Side-chain swaps in a nanobody directed at a FeoA family protein

The target was a FeoA family protein from Acidithiobacillus, with the sequence: MNSSIISPPEPLFIGDLRPGDHARVLEITGGKIMQQRLGMLGIRRDTLVRVVHGPGKRGAVLQVGGARVALGWGVIQRVRVAIIPTESPHTGEKT

The starting nanobody, numbered sequentially along its chain like the target, was: EVQLVESGGGLVRAGGSLRLSCAASLRTPTLVIQSVGWFRQDPGKEREFVAAIIWIHGRTSYPDSVKGRFTISKDNARNAVYLQMNNLKPEDTAVYYCAVYVVSYSRSLPSYYWGQGTQVTVSS

In silico complex, binder last:
């Protein structure tokens, strides 16, 4: 058994999300150019994002901090994420 | 941090059914379940993926070997997951493990927790 590699039962990518989902970026599996381009847009490991529109064949629009960022279809399939619940009912926390 | 309690295993004849349960106790309120999976393992063999559910949307995934026979479901209120196993075959005999994938608000890396396993034995 290969116990040194334990993967989630099914990894999630931005393309697997729905509008309103909040997520944390875990890994960018694309090439160096994609990683650099996303970094310039403020998207790197541990970045918090919220899906505003999409995802779909035309990509997705994310809320990243105070800005909205459009990502193409190829990119949303290569950014691995963890879903984070919305803030607690009393909404006391800021990013 | 996370305690997993598996139950529902046992001995059943081929063609029969069993329902496995996995209850997760989250010790801290900052932990967020991402997905839950069932895996199985015969002695001396690799652990095999059996079923998974993405917590927030409820999307499920199965390998071809169990598709149509096994169904994973969840209970949000109890942080529990169930595996309904129908039309069981002798080759389904294994120790079944529940695994939960969690992320903390404050931590960068996800964490996995495994249950101790429950034996399922299908006799011909």
């Amino acid at each position: 058994m290969n116990s040194s590699i334990i993967s989630p039962p099914e990894p999630l990518f931005i393309g697997d999300l729905r509008p309103g989902d909040h997520a944390r970026v875990l890994e960018i599996t694309g090439g160096k150019i994609m990683q650099q381009r996303l970094g310039m847009l403020g998207i790197r490991r541990d970045t918090l994002v919220r899906v505003v529109h999409g995802p779909g064949k035309r990509g997705a629009v994310l809320q990243v901090g105070g800005a909205r960022v459009a990502l193409g279809w190829g990119v949303i399939q290569r950014v691995r994420v963890a879903i984070i619940p919305t803030e607690s009912p009393h909404t006391g926390e800021k990013t | 941090e996370v305690q997993l309690v598996e139950s529902g295993g046992g001995l059943v004849r081929a063609g029969g059914s069993l329902r496995l349960s996995c209850a997760a106790s989250l010790r801290t309120p900052t932990l967020v379940i991402q997905s839950v999976g069932w895996f199985r393992q015969d002695p001396g063999k690799e652990r095999e993926f059996v079923a998974a559910i993405i917590w927030i949307h409820g999307r499920t995934s199965y390998p071809d070997s169990v598709k149509g026979r096994f169904t994973i479901s969840k209970d949000n209120a109890r942080n529990a997951v169930y595996l309904q196993m129908n039309n069981l075959k002798p080759e389904d005999t294994a120790v079944y493990y529940c695994a939960v994938y969690v992320v903390s608000y404050s931590r960068s890396l996800p964490s996995y927790y495994w249950g101790q396993g429950t034996q399922v034995t299908v006799s011909s």

All structures and outcomes described here were predicted, and none rests on a measurement of binding.

1. The first step swapped the binder's Ile56 to Ala in CDR2 and Tyr112 to His in CDR3, and predicted binding was improved. Both smaller residues kept their partners, Ala56 lying against target Ile83 and His112 against target Pro8, while binder Arg107 gained a contact with target Asp46. The larger side chains were apparently unnecessary, although such similar contacts did little to explain the gain. Both swaps were carried forward.

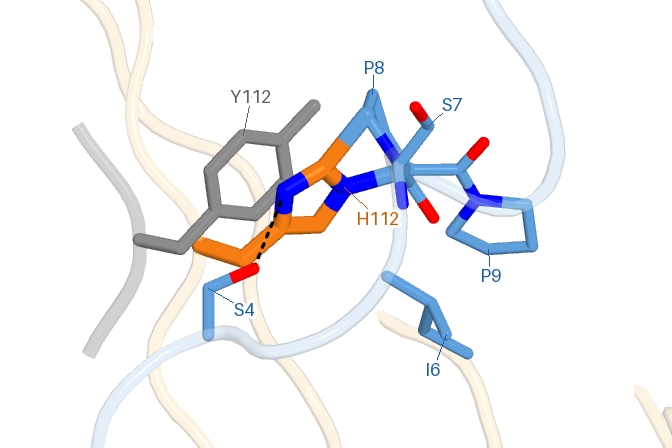
Binder Tyr112 to His beside target Ile6, Ser7, Pro8 and Pro9, with the old side chain in gray, the new one in orange and target residues in blue. The close-ups each come from a single predicted structure, whose polar contacts are dashed; a bond that most other predictions lack is treated as absent in the text.

2. Swapping Tyr105 to Glu and His112 to Ser, both in CDR3, was predicted to be deleterious. Tyr105 had rested on target Ile84 and Ser88, and His112 on target Pro8. The variant could not be placed reliably on the target, so its contacts were unknown. Removing two rings at once may have cost too much packing surface, and neither swap was kept.

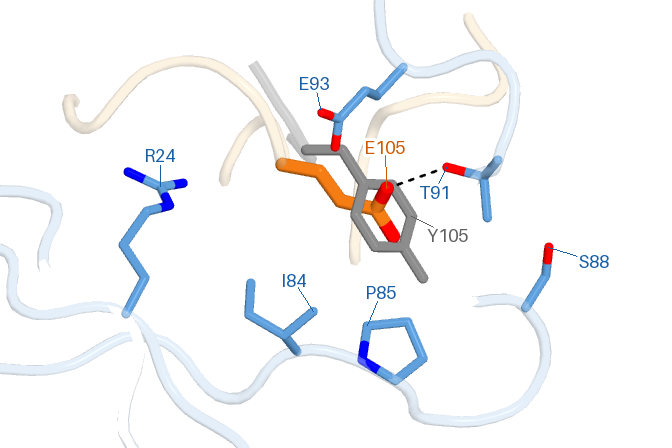
Binder Tyr105 to Glu, with target Arg24, Ile84, Pro85 and Ser88.

3. Val32 to Ile and Ser35 to Arg in CDR1, together with Val103 to Phe in CDR3, produced a predicted gain. Ser35 had only grazed target Glu10, whereas Arg35 lay along target Pro9 and Leu12, hydrogen-bonded to the Glu10 backbone and formed a salt bridge with Asp16. Arginine suits such a site because its long stem can cover nonpolar residues while its charged tip reaches an acid. Phe103 extended the valine's contact with target Ala82 to Arg24, Leu26 and Ile84, and Ile32 stayed on target Pro85. The binder shifted, and its His57 lost a hydrogen bond to target Asp21. All three swaps entered the best design so far, with their separate contributions unresolved.

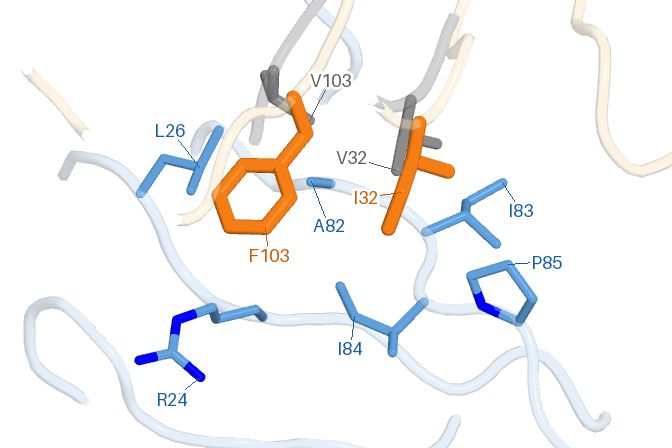
Binder Val103 to Phe and Val32 to Ile, with target Arg24, Leu26, Ala82, Ile84 and Pro85.

4. With Gln34 to Val in CDR1 and Val100 to Phe in CDR3, the design ranked far lower and was discarded. Gln34 had touched target Leu12 and Ala82 and hydrogen-bonded to the backbone of Ile83, a bond that a valine side chain cannot make. Val100 had scarcely reached target Pro9, and a phenyl ring may have been hard to accommodate there. No dependable binding arrangement emerged against which to check either explanation.

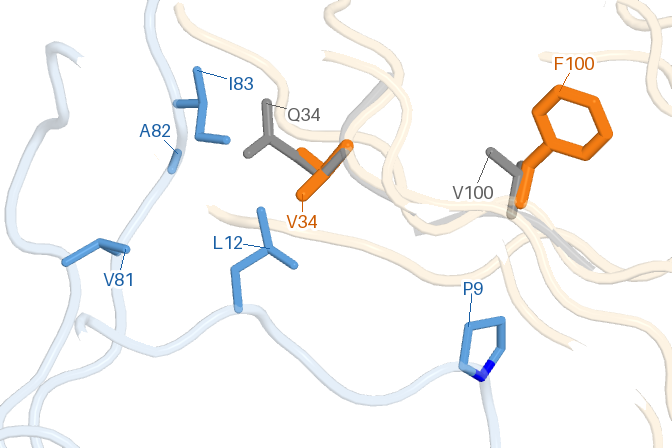
Binder Gln34 to Val and Val100 to Phe, overlaid on the earlier design's pose, with target Pro9, Leu12, Ala82 and Ile83.

5. The CDR3 swaps Ala99 to Leu and Phe103 to Leu reduced predicted binding. Leu99 met target Pro9 just as alanine had, while Leu103 held target Leu26 and Ala82 but no longer reached Arg24 or Ile84. The binder also moved, and its Gln34 and Arg35 came away from target Leu12. The broad aromatic ring probably covered this strand surface better than leucine, though extra bulk at position 99 could also have contributed. Ala99 and Phe103 were retained.

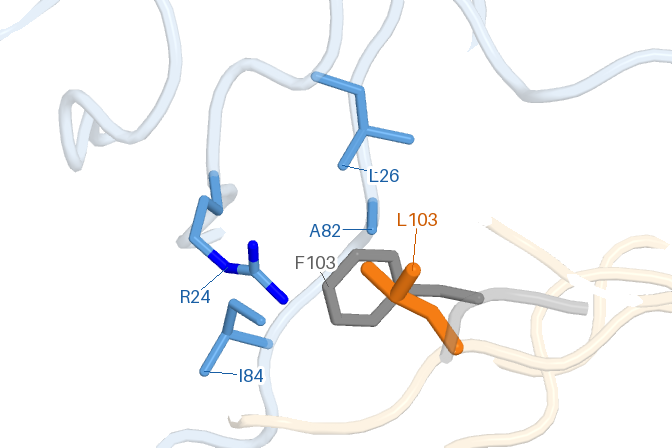
Binder Phe103 to Leu, with target Arg24, Leu26, Ala82 and Ile84.

6. His57 to Asp in CDR2 and Arg107 to Asn in CDR3 gave a predicted loss. His57 had leaned on target Arg18 and hydrogen-bonded to the backbone of Asp16; aspartate instead put a negative charge near target Asp21. Asn107 made no lasting contact, which removed the arginine's close approach to the like-charged target Arg45 but also its salt bridge with Asp46. Binder Arg59 lost its hold on target Asp16 as well. Poorer charge pairing was a plausible cause, and the swaps were dropped.

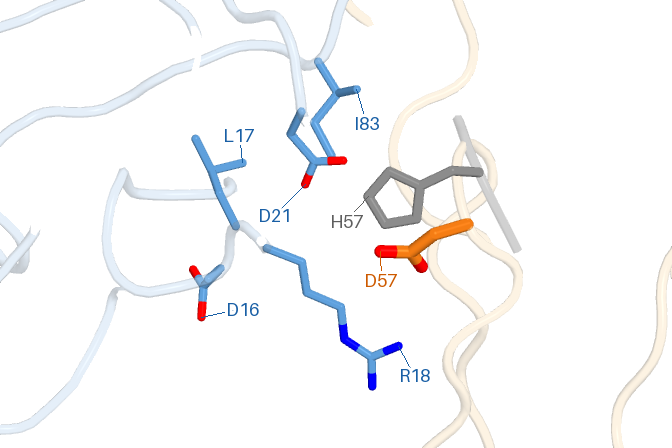
Binder His57 to Asp, with target Asp16, Arg18 and Asp21.

7. The next step combined Ile54 to Phe in CDR2 with Tyr105 to Glu, and ranked lower than the best design so far. Phe54 preserved the contact with target Leu12 and added Asp16, while position 105 only brushed target Arg24 and Ile84 with either side chain. Salt bridges from binder Arg59 to target Asp16 and from binder Arg107 to target Asp46 disappeared. The larger ring may have crowded the region around Asp16. Neither swap was adopted.

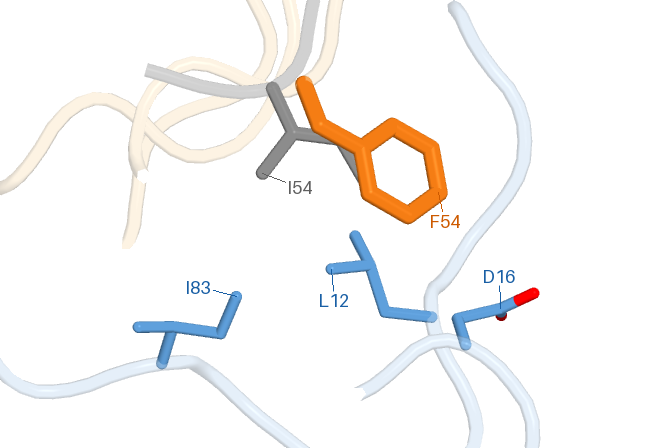
Binder Ile54 to Phe, with target Leu12, Asp16 and Ile83.

8. After Arg35 to His in CDR1 and Arg59 to Asp in CDR2, predicted binding was reduced. His35 maintained the packing against target Pro9 and Leu12 and the bond to the Glu10 backbone, but the salt bridges that both arginines had made with target Asp16 were gone. Asp59 paired with target Arg18 instead. This new ion pair apparently did not make up for leaving Asp16, and both arginines stayed.

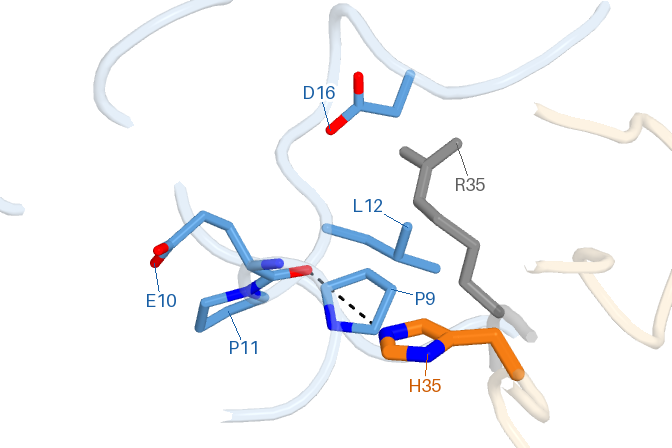
Binder Arg35 to His, with target Pro9, Glu10, Leu12 and Asp16.

9. Arg35 to Asp with His57 to Phe brought a large predicted loss, and both were rejected. The modelled complex was too uncertain to read, leaving only the earlier contacts as a guide. Aspartate would have put a short, negative side chain where arginine had spanned target Pro9 and Leu12 to reach the acidic Asp16. Phenylalanine, for its part, could not have reproduced the histidine's hydrogen bond to the backbone of that same Asp16.

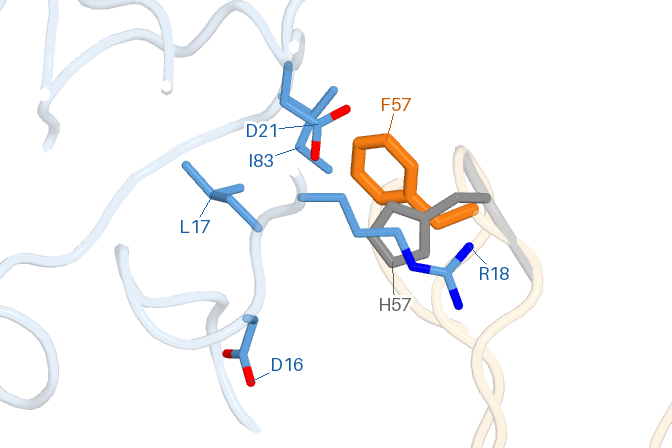
Binder His57 to Phe, overlaid on the earlier design's pose, with target Asp16, Arg18 and Asp21.

10. Gly37 to Ala in CDR1 and Ile54 to Ala in CDR2 were together predicted to be deleterious. The added methyl group at position 37 turned a marginal contact with target Pro9 into packing, but Ala54 no longer reached target Leu12. Binder His112 also lost a hydrogen bond to the backbone of target Pro9. Reduced nonpolar cover over Leu12 may have outweighed the new contact, and the best design so far stood.

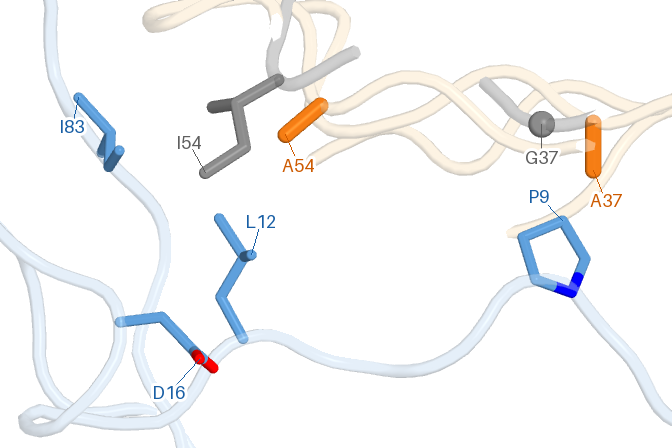
Binder Ile54 to Ala and Gly37 to Ala, with target Pro9, Leu12, Asp16 and Ile83.

11. A variant carrying Arg35 to Gly and Arg59 to Thr ranked lower and was set aside. Lacking a side chain, Gly35 made only faint contact with target Pro9, while Thr59 hydrogen-bonded to target Arg18 and the binder changed position. As in step 8, both salt bridges to target Asp16 were removed, which again suggested that this acid favored a positively charged partner.

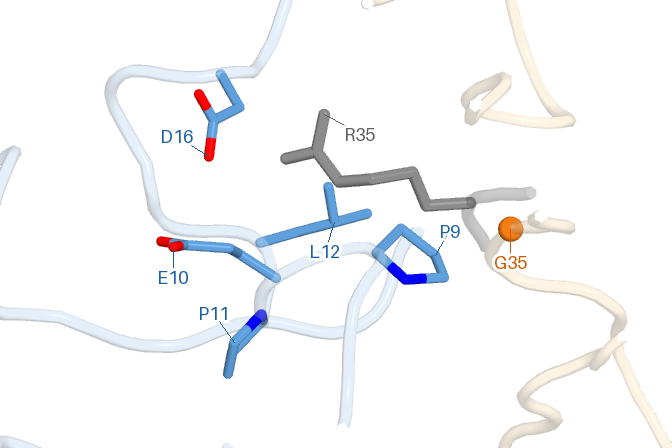
Binder Arg35 to Gly, with target Pro9, Glu10, Leu12 and Asp16.

12. Swapping Arg35 to Tyr, Gly37 to Ile and Ile54 to Thr reduced predicted binding. Tyr35 settled on target Pro8 and made none of the arginine's contacts, Ile37 pressed against target Pro9, and Thr54 hardly reached target Leu12. In the shifted complex, the binder's framework residue Phe39 lost both prolines, although its Phe49 picked up Pro9. The new nonpolar contacts seemed a poor exchange for those around Leu12 and Asp16, and no swap was kept.

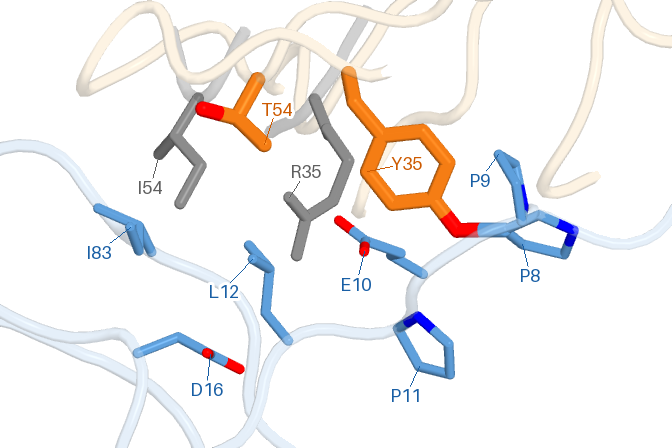
Binder Arg35 to Tyr and Ile54 to Thr, with target Pro8, Pro9, Leu12 and Asp16.

13. The adjacent CDR2 swaps His57 to Asn and Gly58 to Tyr were predicted to be beneficial. Asn57 preserved the histidine's contacts with target Asp16 and Arg18, added a hydrogen bond to Asp21 and bonded to Arg18 through its own backbone. Unlike the similarly sized aspartate of step 6, a neutral amide can donate hydrogen bonds to an acid without repulsion. Tyr58 only skimmed target Arg18, where glycine had made no stable contact, though it may have influenced the loop's shape. Binder Arg35 and Arg59 gained bonds to the target backbone at Pro11 and Gly15, respectively, and Arg59 gave up its salt bridge with Asp16. Both swaps were carried forward.

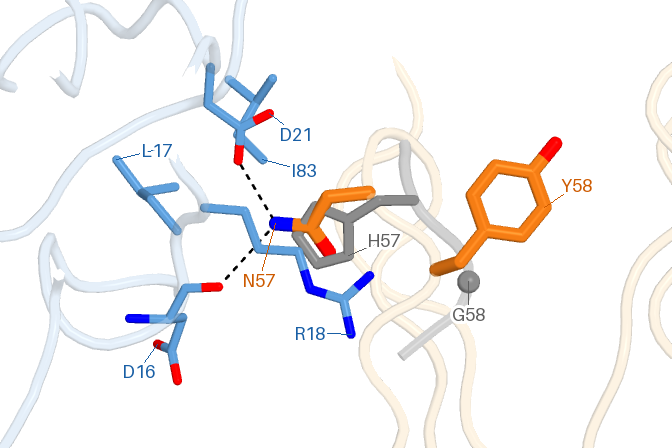
Binder His57 to Asn and Gly58 to Tyr, with target Asp16, Arg18 and Asp21.

14. With Gly37 to Ser and Phe103 to Asp, predicted binding was greatly reduced. Gly37 had lain at the edge of target Pro9, while Phe103 had covered target Leu26, Ala82 and Ile84. Burying a carboxylate against such a nonpolar patch is costly and seemed the likelier cause, but the variant had no trustworthy placement and a role for the serine could not be excluded. Both swaps were discarded.

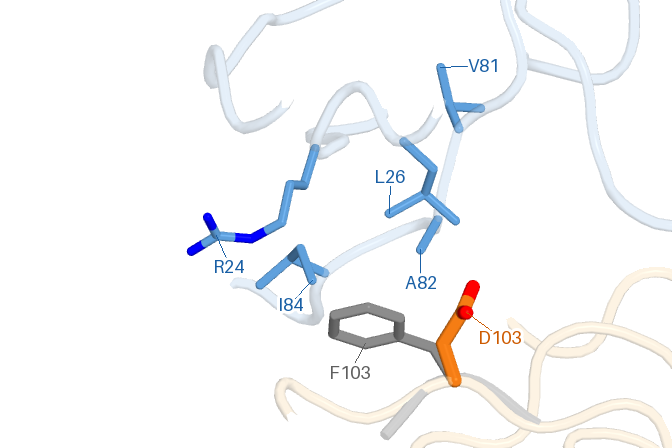
Binder Phe103 to Asp, overlaid on the earlier design's pose, with target Arg24, Leu26, Ala82 and Ile84.

15. Tyr101 to Leu and Pro110 to Thr, both in CDR3, gave a design that ranked higher and became the best design so far. Tyr101 had rested on target Pro9 and Pro11 and hydrogen-bonded to Arg80, whereas Leu101 touched the target only lightly. Thr110 now supplied a bond to Arg80 from a position where proline had made no persistent contact. Binder Tyr105 also gained packing and a hydrogen bond with target Arg24, and binder Ser108 bonded to target Asp46. Removing the rigid proline may have let the loop settle more favorably.

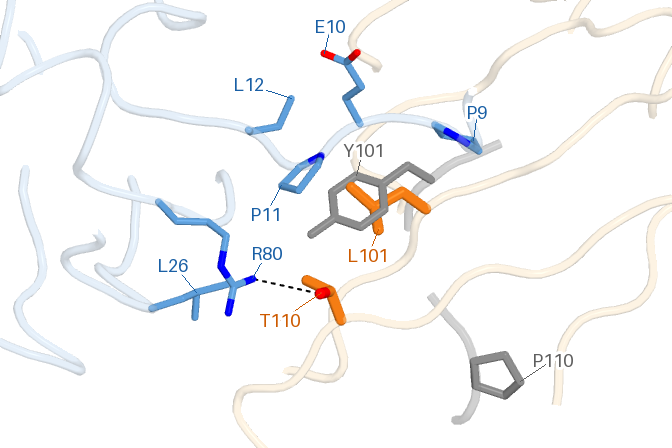
Binder Tyr101 to Leu and Pro110 to Thr, with target Pro9, Glu10, Pro11 and Arg80.

16. Thr28 to Ser in CDR1 and Tyr105 to Glu left predicted binding essentially unchanged. Position 28 had no stable target contact in either form. Glu105 traded the tyrosine's hydrogen bonds with target Arg24, and its packing against Arg24 and Ile84, for a salt bridge with Arg24, while binder Ser108 lost its bond to target Asp46. The exchange appeared roughly even, so the losses in steps 2 and 7 may have reflected the accompanying swaps or the earlier setting of the loop. Neither swap was retained.

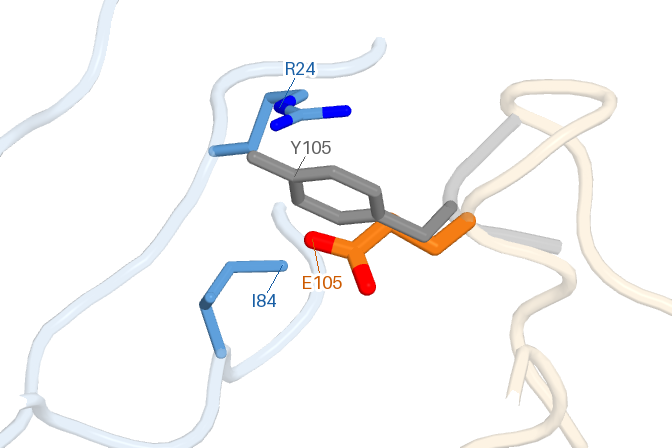
Binder Tyr105 to Glu, with target Arg24 and Ile84.

The best design overall came from step 15 and combined the swaps of steps 1, 3, 13 and 15. It ranked far higher than the starting nanobody, and its interface was predicted with confidence. Its sequence was: EVQLVESGGGLVRAGGSLRLSCAASLRTPTLIIQRVGWFRQDPGKEREFVAAIIWANYRTSYPDSVKGRFTISKDNARNAVYLQMNNLKPEDTAVYYCAVLVFSYSRSLTSHYWGQGTQVTVSS

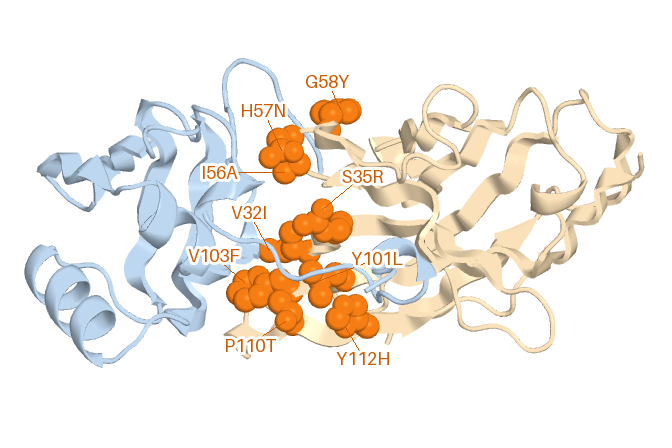
The whole final complex, with the target in pale blue, the binder in pale orange and the side chains that differ from the start as orange spheres.

Taken together, the predictions favored a binder that engaged both the target's N-terminal segment and its strand surface, although every step changed several residues and no single effect was isolated. At the first site, they favored arginine at binder position 35, spanning target Pro9 and Leu12 to reach Asp16, and a medium-sized aliphatic residue at 54 over Leu12. A neutral amide at 57 suited target Asp16, Arg18 and Asp21, supported by binder Arg59, while the rings of binder Phe39, His112 and Trp114 gathered around target Pro8. On the strands, the favored binder residues were glutamine at 34 for the backbone of target Ile83, an aromatic ring at 103 over target Leu26, Ala82 and Ile84, and hydrogen-bonding side chains at 105 and 110 for target Arg24 and Arg80. The predictions weighed against designs with an acid at binder position 35, 57, 59 or 103, with Gln34 or Arg35 replaced, or with a smaller or bulkier residue in place of Ile54.